# Mutating a minibinder against a bacterial ABM domain-containing protein

The binder covered two adjoining surfaces of a bacterial ABM domain-containing protein: a helical patch bearing arginines, a tyrosine and a histidine, and a largely hydrophobic loop carrying a glutamate. No binder was made or tested; all structures and outcomes were computed.

Target sequence: MITEHALLPVIPGREEDFEAAFAQARHIIASMPGFLAMSLSRSIESPQTYLLLVEWESLEDHTVGFRGSPGYQQWRSTLHRFYEPFPVVEHFETVSAAPKAAS

Starting minibinder, 74 residues: QPRYTLREHILRMAENQGGRNAEEWEKLATALEAARTPEEFEAVMKRYAEKLKISGEAQDYLEDAWKEHLAAQQ

Predicted starting complex, target first:
């Protein structure tokens, strides 16, 4: 399991537009082979910064599968214009995880 | 006119990486400013992207900025 991680610096004043655009686009990536889960979080300390986390079965599901898909082109055209500068995209191999235990 | 020049886009990305590899980012900027064809753009990316950890998405962004740079040269 691979975690895609990006801190997204959104153009100041465009935060609500970005969130609306993201809500429209999120199903694109969620429909991709190898997609497992995602979250978008707004930084409390820096409200124009967002944290994108996407869980993939493999690195190539993101870097080849999604990036090579027609859906990526729509994702790119919808979202990339909101970033300033373009974010650093990193990948992590998950080595430990624990869901909250049901009580 | 673009909000930022090609060089400004590149250097802002370098700052966002915490300022690491500053010399290589400057070389990338100079090489992309000189590139005139898609083949030259790709050769520059092949030379620098792995070292500088430039993702495929970031390369697409830089290509868009590079095309704006070429248009501004006319």
């Amino acid at each position: 399991m691979i975690t895609e991680h990006a801190l997204l610096p959104v153009i100041p004043g465009r935060e609500e537009d970005f969130e609306a655009a993201f809500a429209q686009a999120r199903h694109i990536i969620a429909s991709m082979p190898g997609f497992l889960a995602m979250s978008l979080s707004r930084s409390i300390e820096s409200p124009q910064t967002y944290l994108l986390l996407v869980e993939w079965e493999s690195l190539e599901d993101h870097t080849v599968g999604f990036r090579g898909s027609p859906g990526y082109q729509q994702w790119r055209s919808t979202l990339h214009r909101f970033y300033e500068p373009f974010p650093v995209v990193e990948h992590f191999e998950t080595v430990s995880a624990a869901p909250k235990a049901a009580s | 006119q673009p909000r930022y020049t090609l060089r400004e886009h590149i250097l802002r990305m370098a700052e966002n990486q915490g300022g690491r590899n500053a010399e290589e980012w400057e070389k990338l900027a100079t090489a992309l400013e000189a590139a005139r064809t898609p083949e030259e753009f790709e050769a520059v990316m092949k030379r620098y992207a792995e070292k500088l950890k430039i993702s495929g998405e970031a390369q697409d962004y830089l290509e868009d900025a590079w095309k704006e740079h070429l248009a501004a040269q006319q």

The binder's helix 4 spanned both surfaces, while helix 1 and the N-terminal loop met the target's loop. Each mutant was built on the current lead, initially this design.

## Y4R and E57N

With Y4R and E57N in place, predicted binding was weaker than for the current lead. In the binder's N-terminal loop, Tyr4 had hydrogen-bonded to target Glu84. On helix 4, Glu57 had hydrogen-bonded to target His62 and rested against Arg67, Tyr72, His80 and Phe86. The mutant could not be placed reliably, so the cause remained unclear.

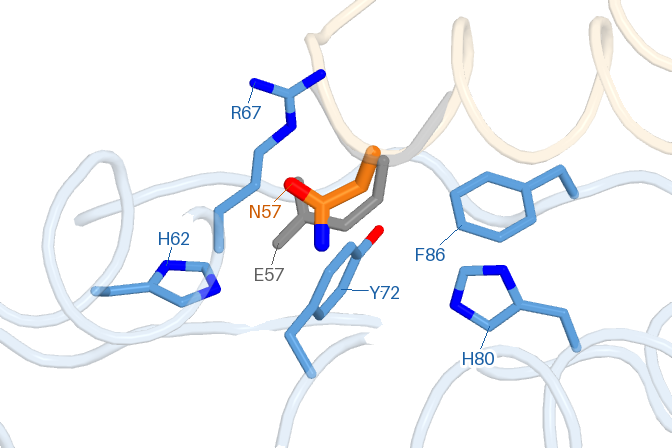
E57N (old side chain gray, new orange) among target His62, Arg67, Tyr72, His80 and Phe86 (blue). Each close-up shows one of several predicted models, with close polar atoms joined by dashes; the description keeps to bonds found in a majority of the models.

## E57P and D60Y

In the E57P and D60Y mutant, modelled binding was far weaker than in the current lead. Binder Asp60, on helix 4, had formed a salt bridge with target Arg67 and hydrogen bonds with Tyr72 and Arg76. No dependable pose emerged, but losing that charge or straining the helix with proline could each have hurt.

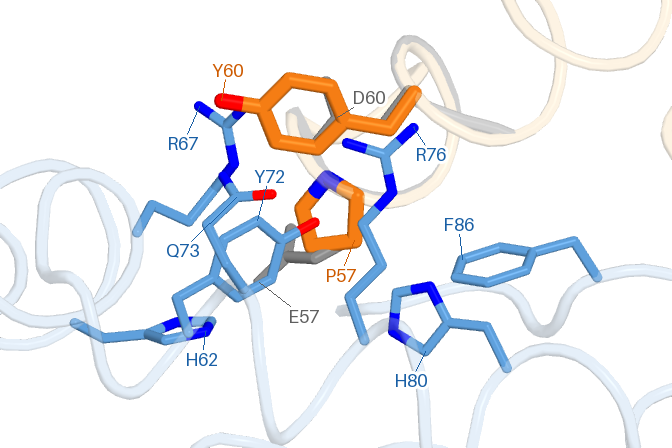
E57P and D60Y, laid onto the earlier pose, near target Arg67, Tyr72, Arg76 and Phe86.

## Y61W

As a result of Y61W, predicted affinity increased greatly. Binder Tyr61, on helix 4, had touched only target Phe86. Tryptophan kept that contact, added His80, Tyr83 and Pro85, and hydrogen-bonded to the backbone of His80 and Tyr83. Its larger ring probably filled the junction of helix and loop better. Binder Arg12 also gained a hydrogen bond to the backbone of target Glu84. This mutant became the current lead.

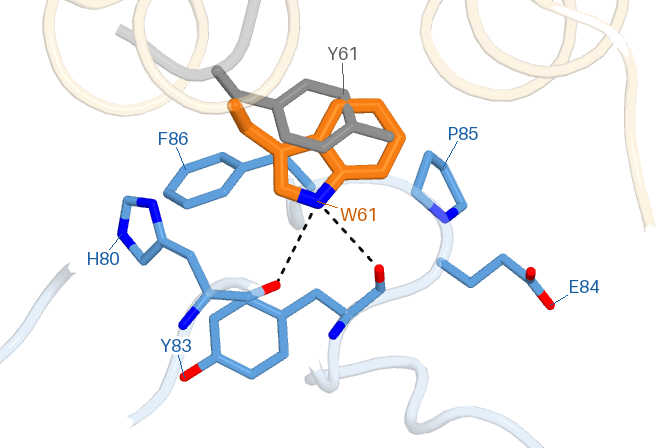
Y61W beside target His80, Tyr83, Glu84, Pro85 and Phe86.

## Y4R and E57Q

Once Y4R and E57Q were made, the binder was predicted to grip far more loosely than the current lead. Its Arg4 gained a salt bridge with target Glu84 while its Arg3 lost one, perhaps a mere exchange. Binder Gln57 kept the glutamate's packing and hydrogen-bonded to target His62. These contacts did not explain so large a drop, though the lost charge near target Arg67 may have mattered.

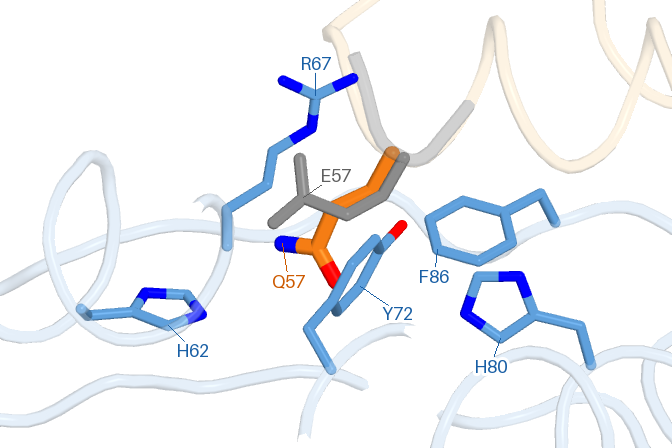
E57Q among target His62, Arg67, Tyr72, His80 and Phe86.

## Y4D and D60V

With Y4D and D60V in place, computed binding was far weaker than for the current lead, and the binder's position was uncertain. Valine could not replace the salt bridges from binder Asp60 to target Arg67 and Arg76. Binder Asp4 may also have repelled target Glu84, against which the tyrosine had rested.

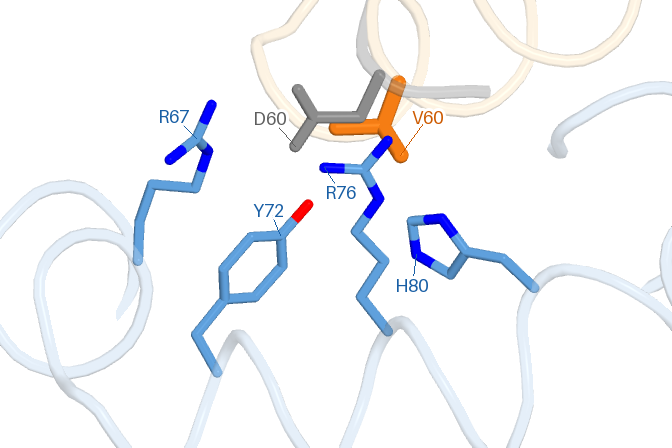
D60V, laid onto the earlier pose, near target Arg67, Tyr72, Arg76 and His80.

## A58V

In the A58V mutant, predicted binding was much weaker than in the current lead. Binder Ala58, on helix 4, had sat against target Phe86. Branched valine may have been too bulky there, although no trustworthy pose was available to show it.

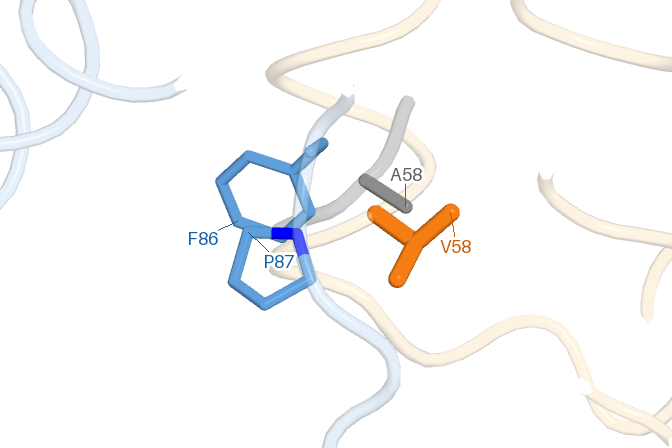
A58V beside target Phe86 and Pro87.

## E57L

As a result of E57L, predicted affinity fell sharply. Binder Leu57 still met target Arg67 and Tyr72 but lost Phe86. The binder shifted, and its Arg3 salt bridge and Arg12 hydrogen bond to target Glu84 disappeared. A hydrophobic side chain apparently suited this partly charged site poorly.

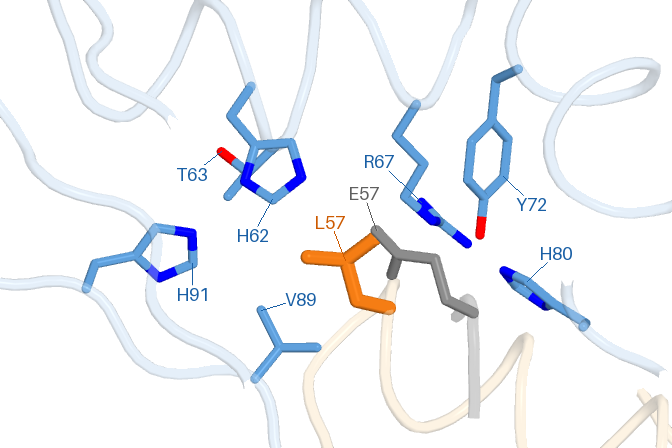
E57L among target His62, Arg67, Tyr72, His80 and Val89.

## G56F and A58G

Once G56F and A58G were made, the modelled grip was looser than the current lead's. The backbone of binder Gly56, on helix 4, had hydrogen-bonded to target Arg67, whereas phenylalanine found no lasting partner. In the shifted pose, binder Gly58 only grazed target Arg76, and binder Glu57 left target Arg67 and Tyr72. The bulky ring may have displaced the helix, but neither mutation was tried alone.

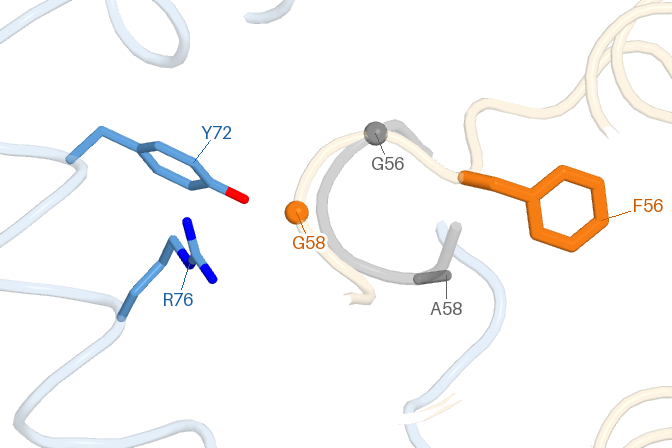
G56F and A58G near target Tyr72 and Arg76, with the old binder laid onto the new pose.

## E57D

With E57D in place, predicted binding was weaker than for the current lead. Binder Asp57 kept the charge and the contacts with target Tyr72 and Phe86, but no longer met Arg67, presumably because it was one carbon shorter.

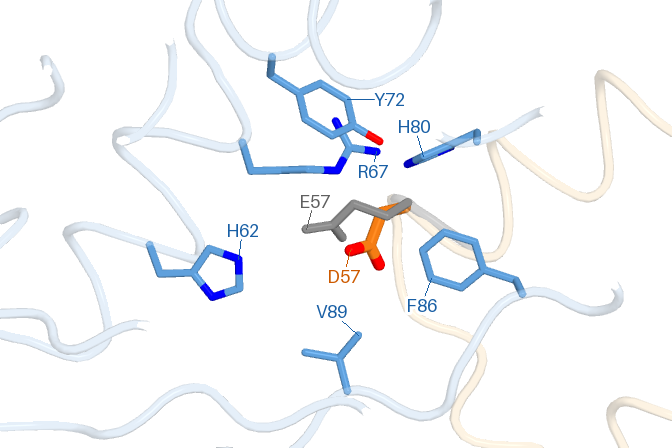
E57D among target His62, Arg67, Tyr72 and Phe86.

## Q17L and E57L

In the Q17L and E57L mutant, computed binding was far weaker than in the current lead. Binder Gln17, on helix 1, had brushed target Val88, while leucine there made no stable contact. Binder Leu57 traded target Phe86 for Val89, and binder His9 and Arg12 lost contacts with target Glu84. Since E57L alone had been costly, it may have accounted for much of this drop.

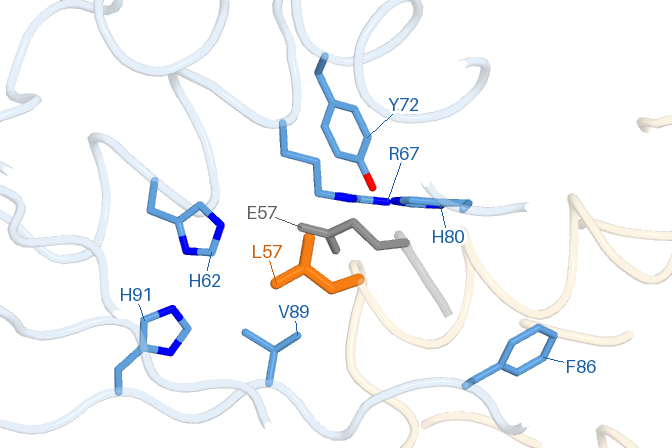
E57L among target Arg67, Tyr72, Phe86 and Val89.

## H9R and A58G

As a result of H9R and A58G, predicted affinity increased. On helix 1, binder His9 had only leaned on target Glu84. Arg9 added a salt bridge to it, as did binder Arg12, while binder Arg3 let go. Binder Gly58 scarcely reached target Phe86, which binder Met13 now touched. Helix 1 may have settled more closely on the loop, though neither mutation could be credited alone. Both were carried into the current lead.

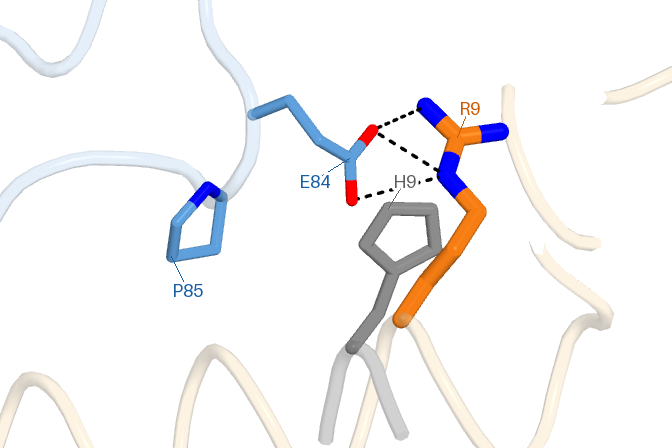
H9R beside target Glu84 and Pro85.

## E57D alongside Arg9 and Gly58

Once E57D was made in this background, the binder was expected to grip about as tightly as the current lead. Its Asp57 again lost target Arg67, along with a hydrogen bond to His62. A new hydrogen bond from binder Asn16 to the backbone of target Phe86 may have compensated. The current lead kept Glu57.

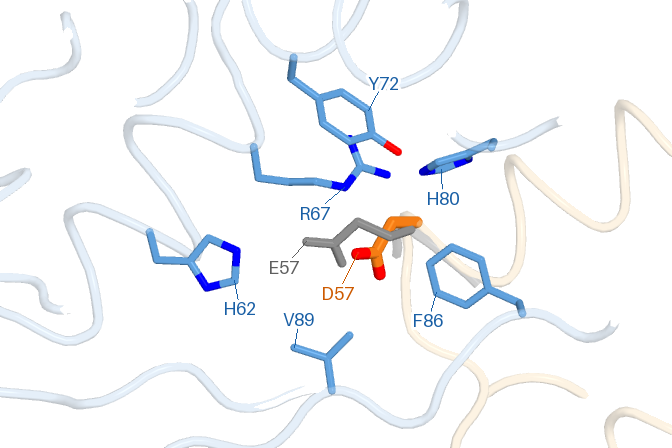
E57D near target His62, Arg67, Tyr72 and Phe86.

## G56P

With G56P in place, predicted binding was stronger than for the current lead. Binder Pro56 packed against target Arg67, replacing glycine's backbone hydrogen bond, and binder Glu57 lost its hydrogen bond to target His62. Compact packing and a stiffer backbone near the start of helix 4 plausibly outweighed those losses. The mutation was carried forward.

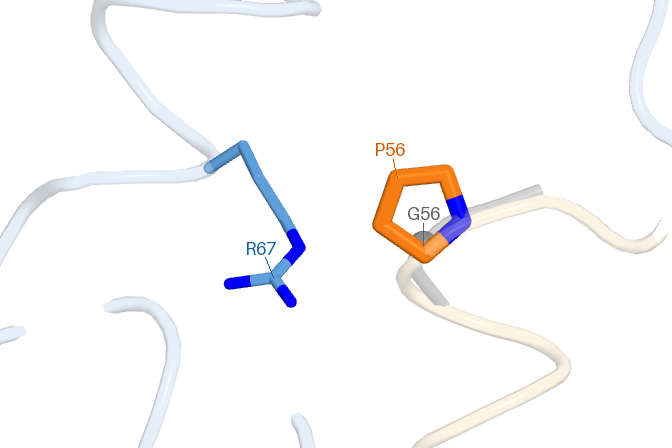
G56P beside target Arg67.

## R12H

In the R12H mutant, modelled binding was about as strong as in the current lead. On helix 1, binder His12 gave up arginine's salt bridge but still hydrogen-bonded to target Glu84 and touched Pro85. The charge seemed dispensable, perhaps because binder Arg9 already paired with that glutamate. The current lead kept Arg12.

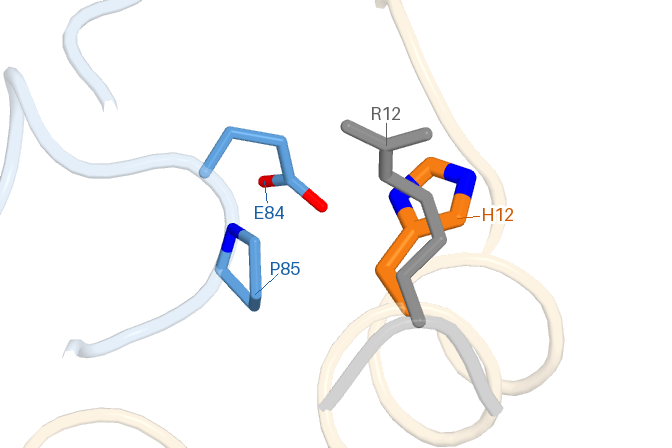
R12H beside target Glu84 and Pro85.

## Q17Y and P56W

As a result of Q17Y and P56W, predicted affinity dropped steeply. Binder Tyr17 lay against target Val88 as glutamine had, but binder Trp56 hardly met target Arg67. The binder also lost the salt bridge from its Asp60 to Arg67 and the contact between its Glu57 and target Tyr72. Bulk at position 56 was again a plausible cause, though not an isolated one.

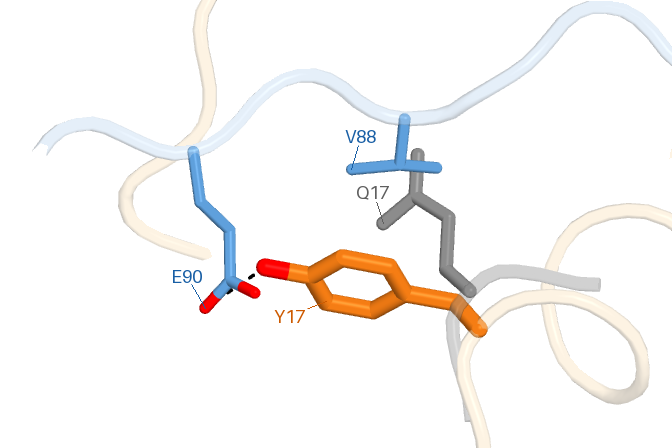
Q17Y near target Val88 and Glu90, with the old binder laid onto the new pose.

## N16D

Once N16D was made, the predicted grip was far looser than the current lead's. On helix 1, binder Asp16 touched target Pro85 as asparagine had, and only the contact from binder Gln17 to target Val88 was lost. That hardly explained the size of the drop. A negative charge may have been costly against a hydrophobic loop that also carried an acid.

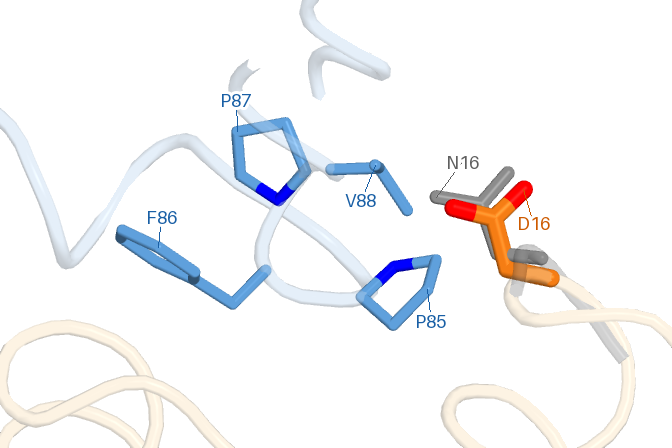
N16D near target Pro85, Phe86, Pro87 and Val88.

## E63M

With E63M in place, computed binding was weaker than for the current lead. Binder Glu63, on helix 4, had formed a salt bridge with target Arg76, which methionine only skimmed. The missing charge pair was the likely cause.

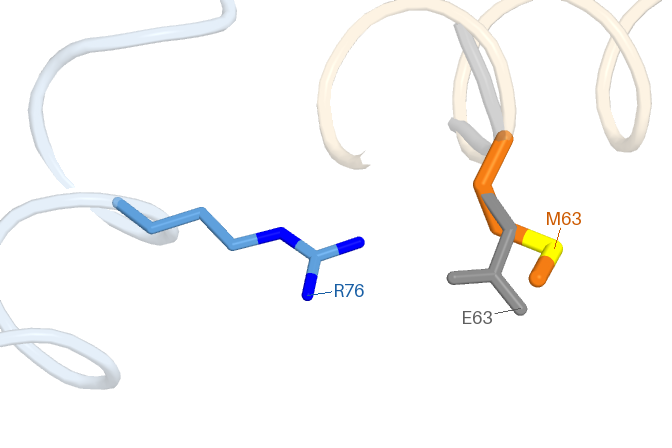
E63M beside target Arg76.

## The design with H9R, G56P, A58G and Y61W

The best design overall carried these four mutations. Its interface was modelled with confidence, and it was predicted to bind far better than the start.

Final sequence: QPRYTLRERILRMAENQGGRNAEEWEKLATALEAARTPEEFEAVMKRYAEKLKISPEGQDWLEDAWKEHLAAQQ

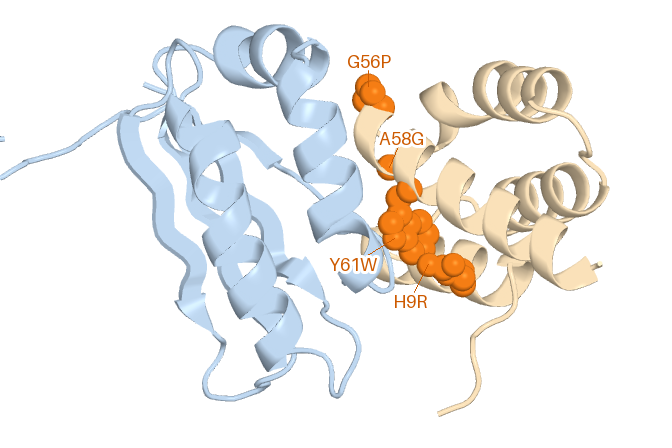
The final complex, with the target pale blue, the binder pale orange and the mutated side chains as orange spheres.

On the binder's helix 4, the predictions favored tryptophan at 61, lying against target His80, Pro85 and Phe86 and hydrogen-bonding to the backbone. They also favored acids facing target Arg67 and Arg76: binder Glu57, Asp60 and Glu63, accompanied by Asp64, which was never varied. Position 56 did best with proline, and 58 with a small residue.

On helix 1, they favored arginine at 9 opposite target Glu84, at least together with glycine at 58, and accepted arginine or histidine at 12. The binder's uncharged Met13, Asn16 and Gln17 covered the hydrophobic part of the target's loop.

The predictions argued against leucine at binder position 57, valine at 58, aspartate at 16 and methionine at 63, while aspartate at 57 was neutral at best. Large aromatics at 56 and removal of the acid at 60 also looked worth avoiding, though that evidence came only from paired mutations.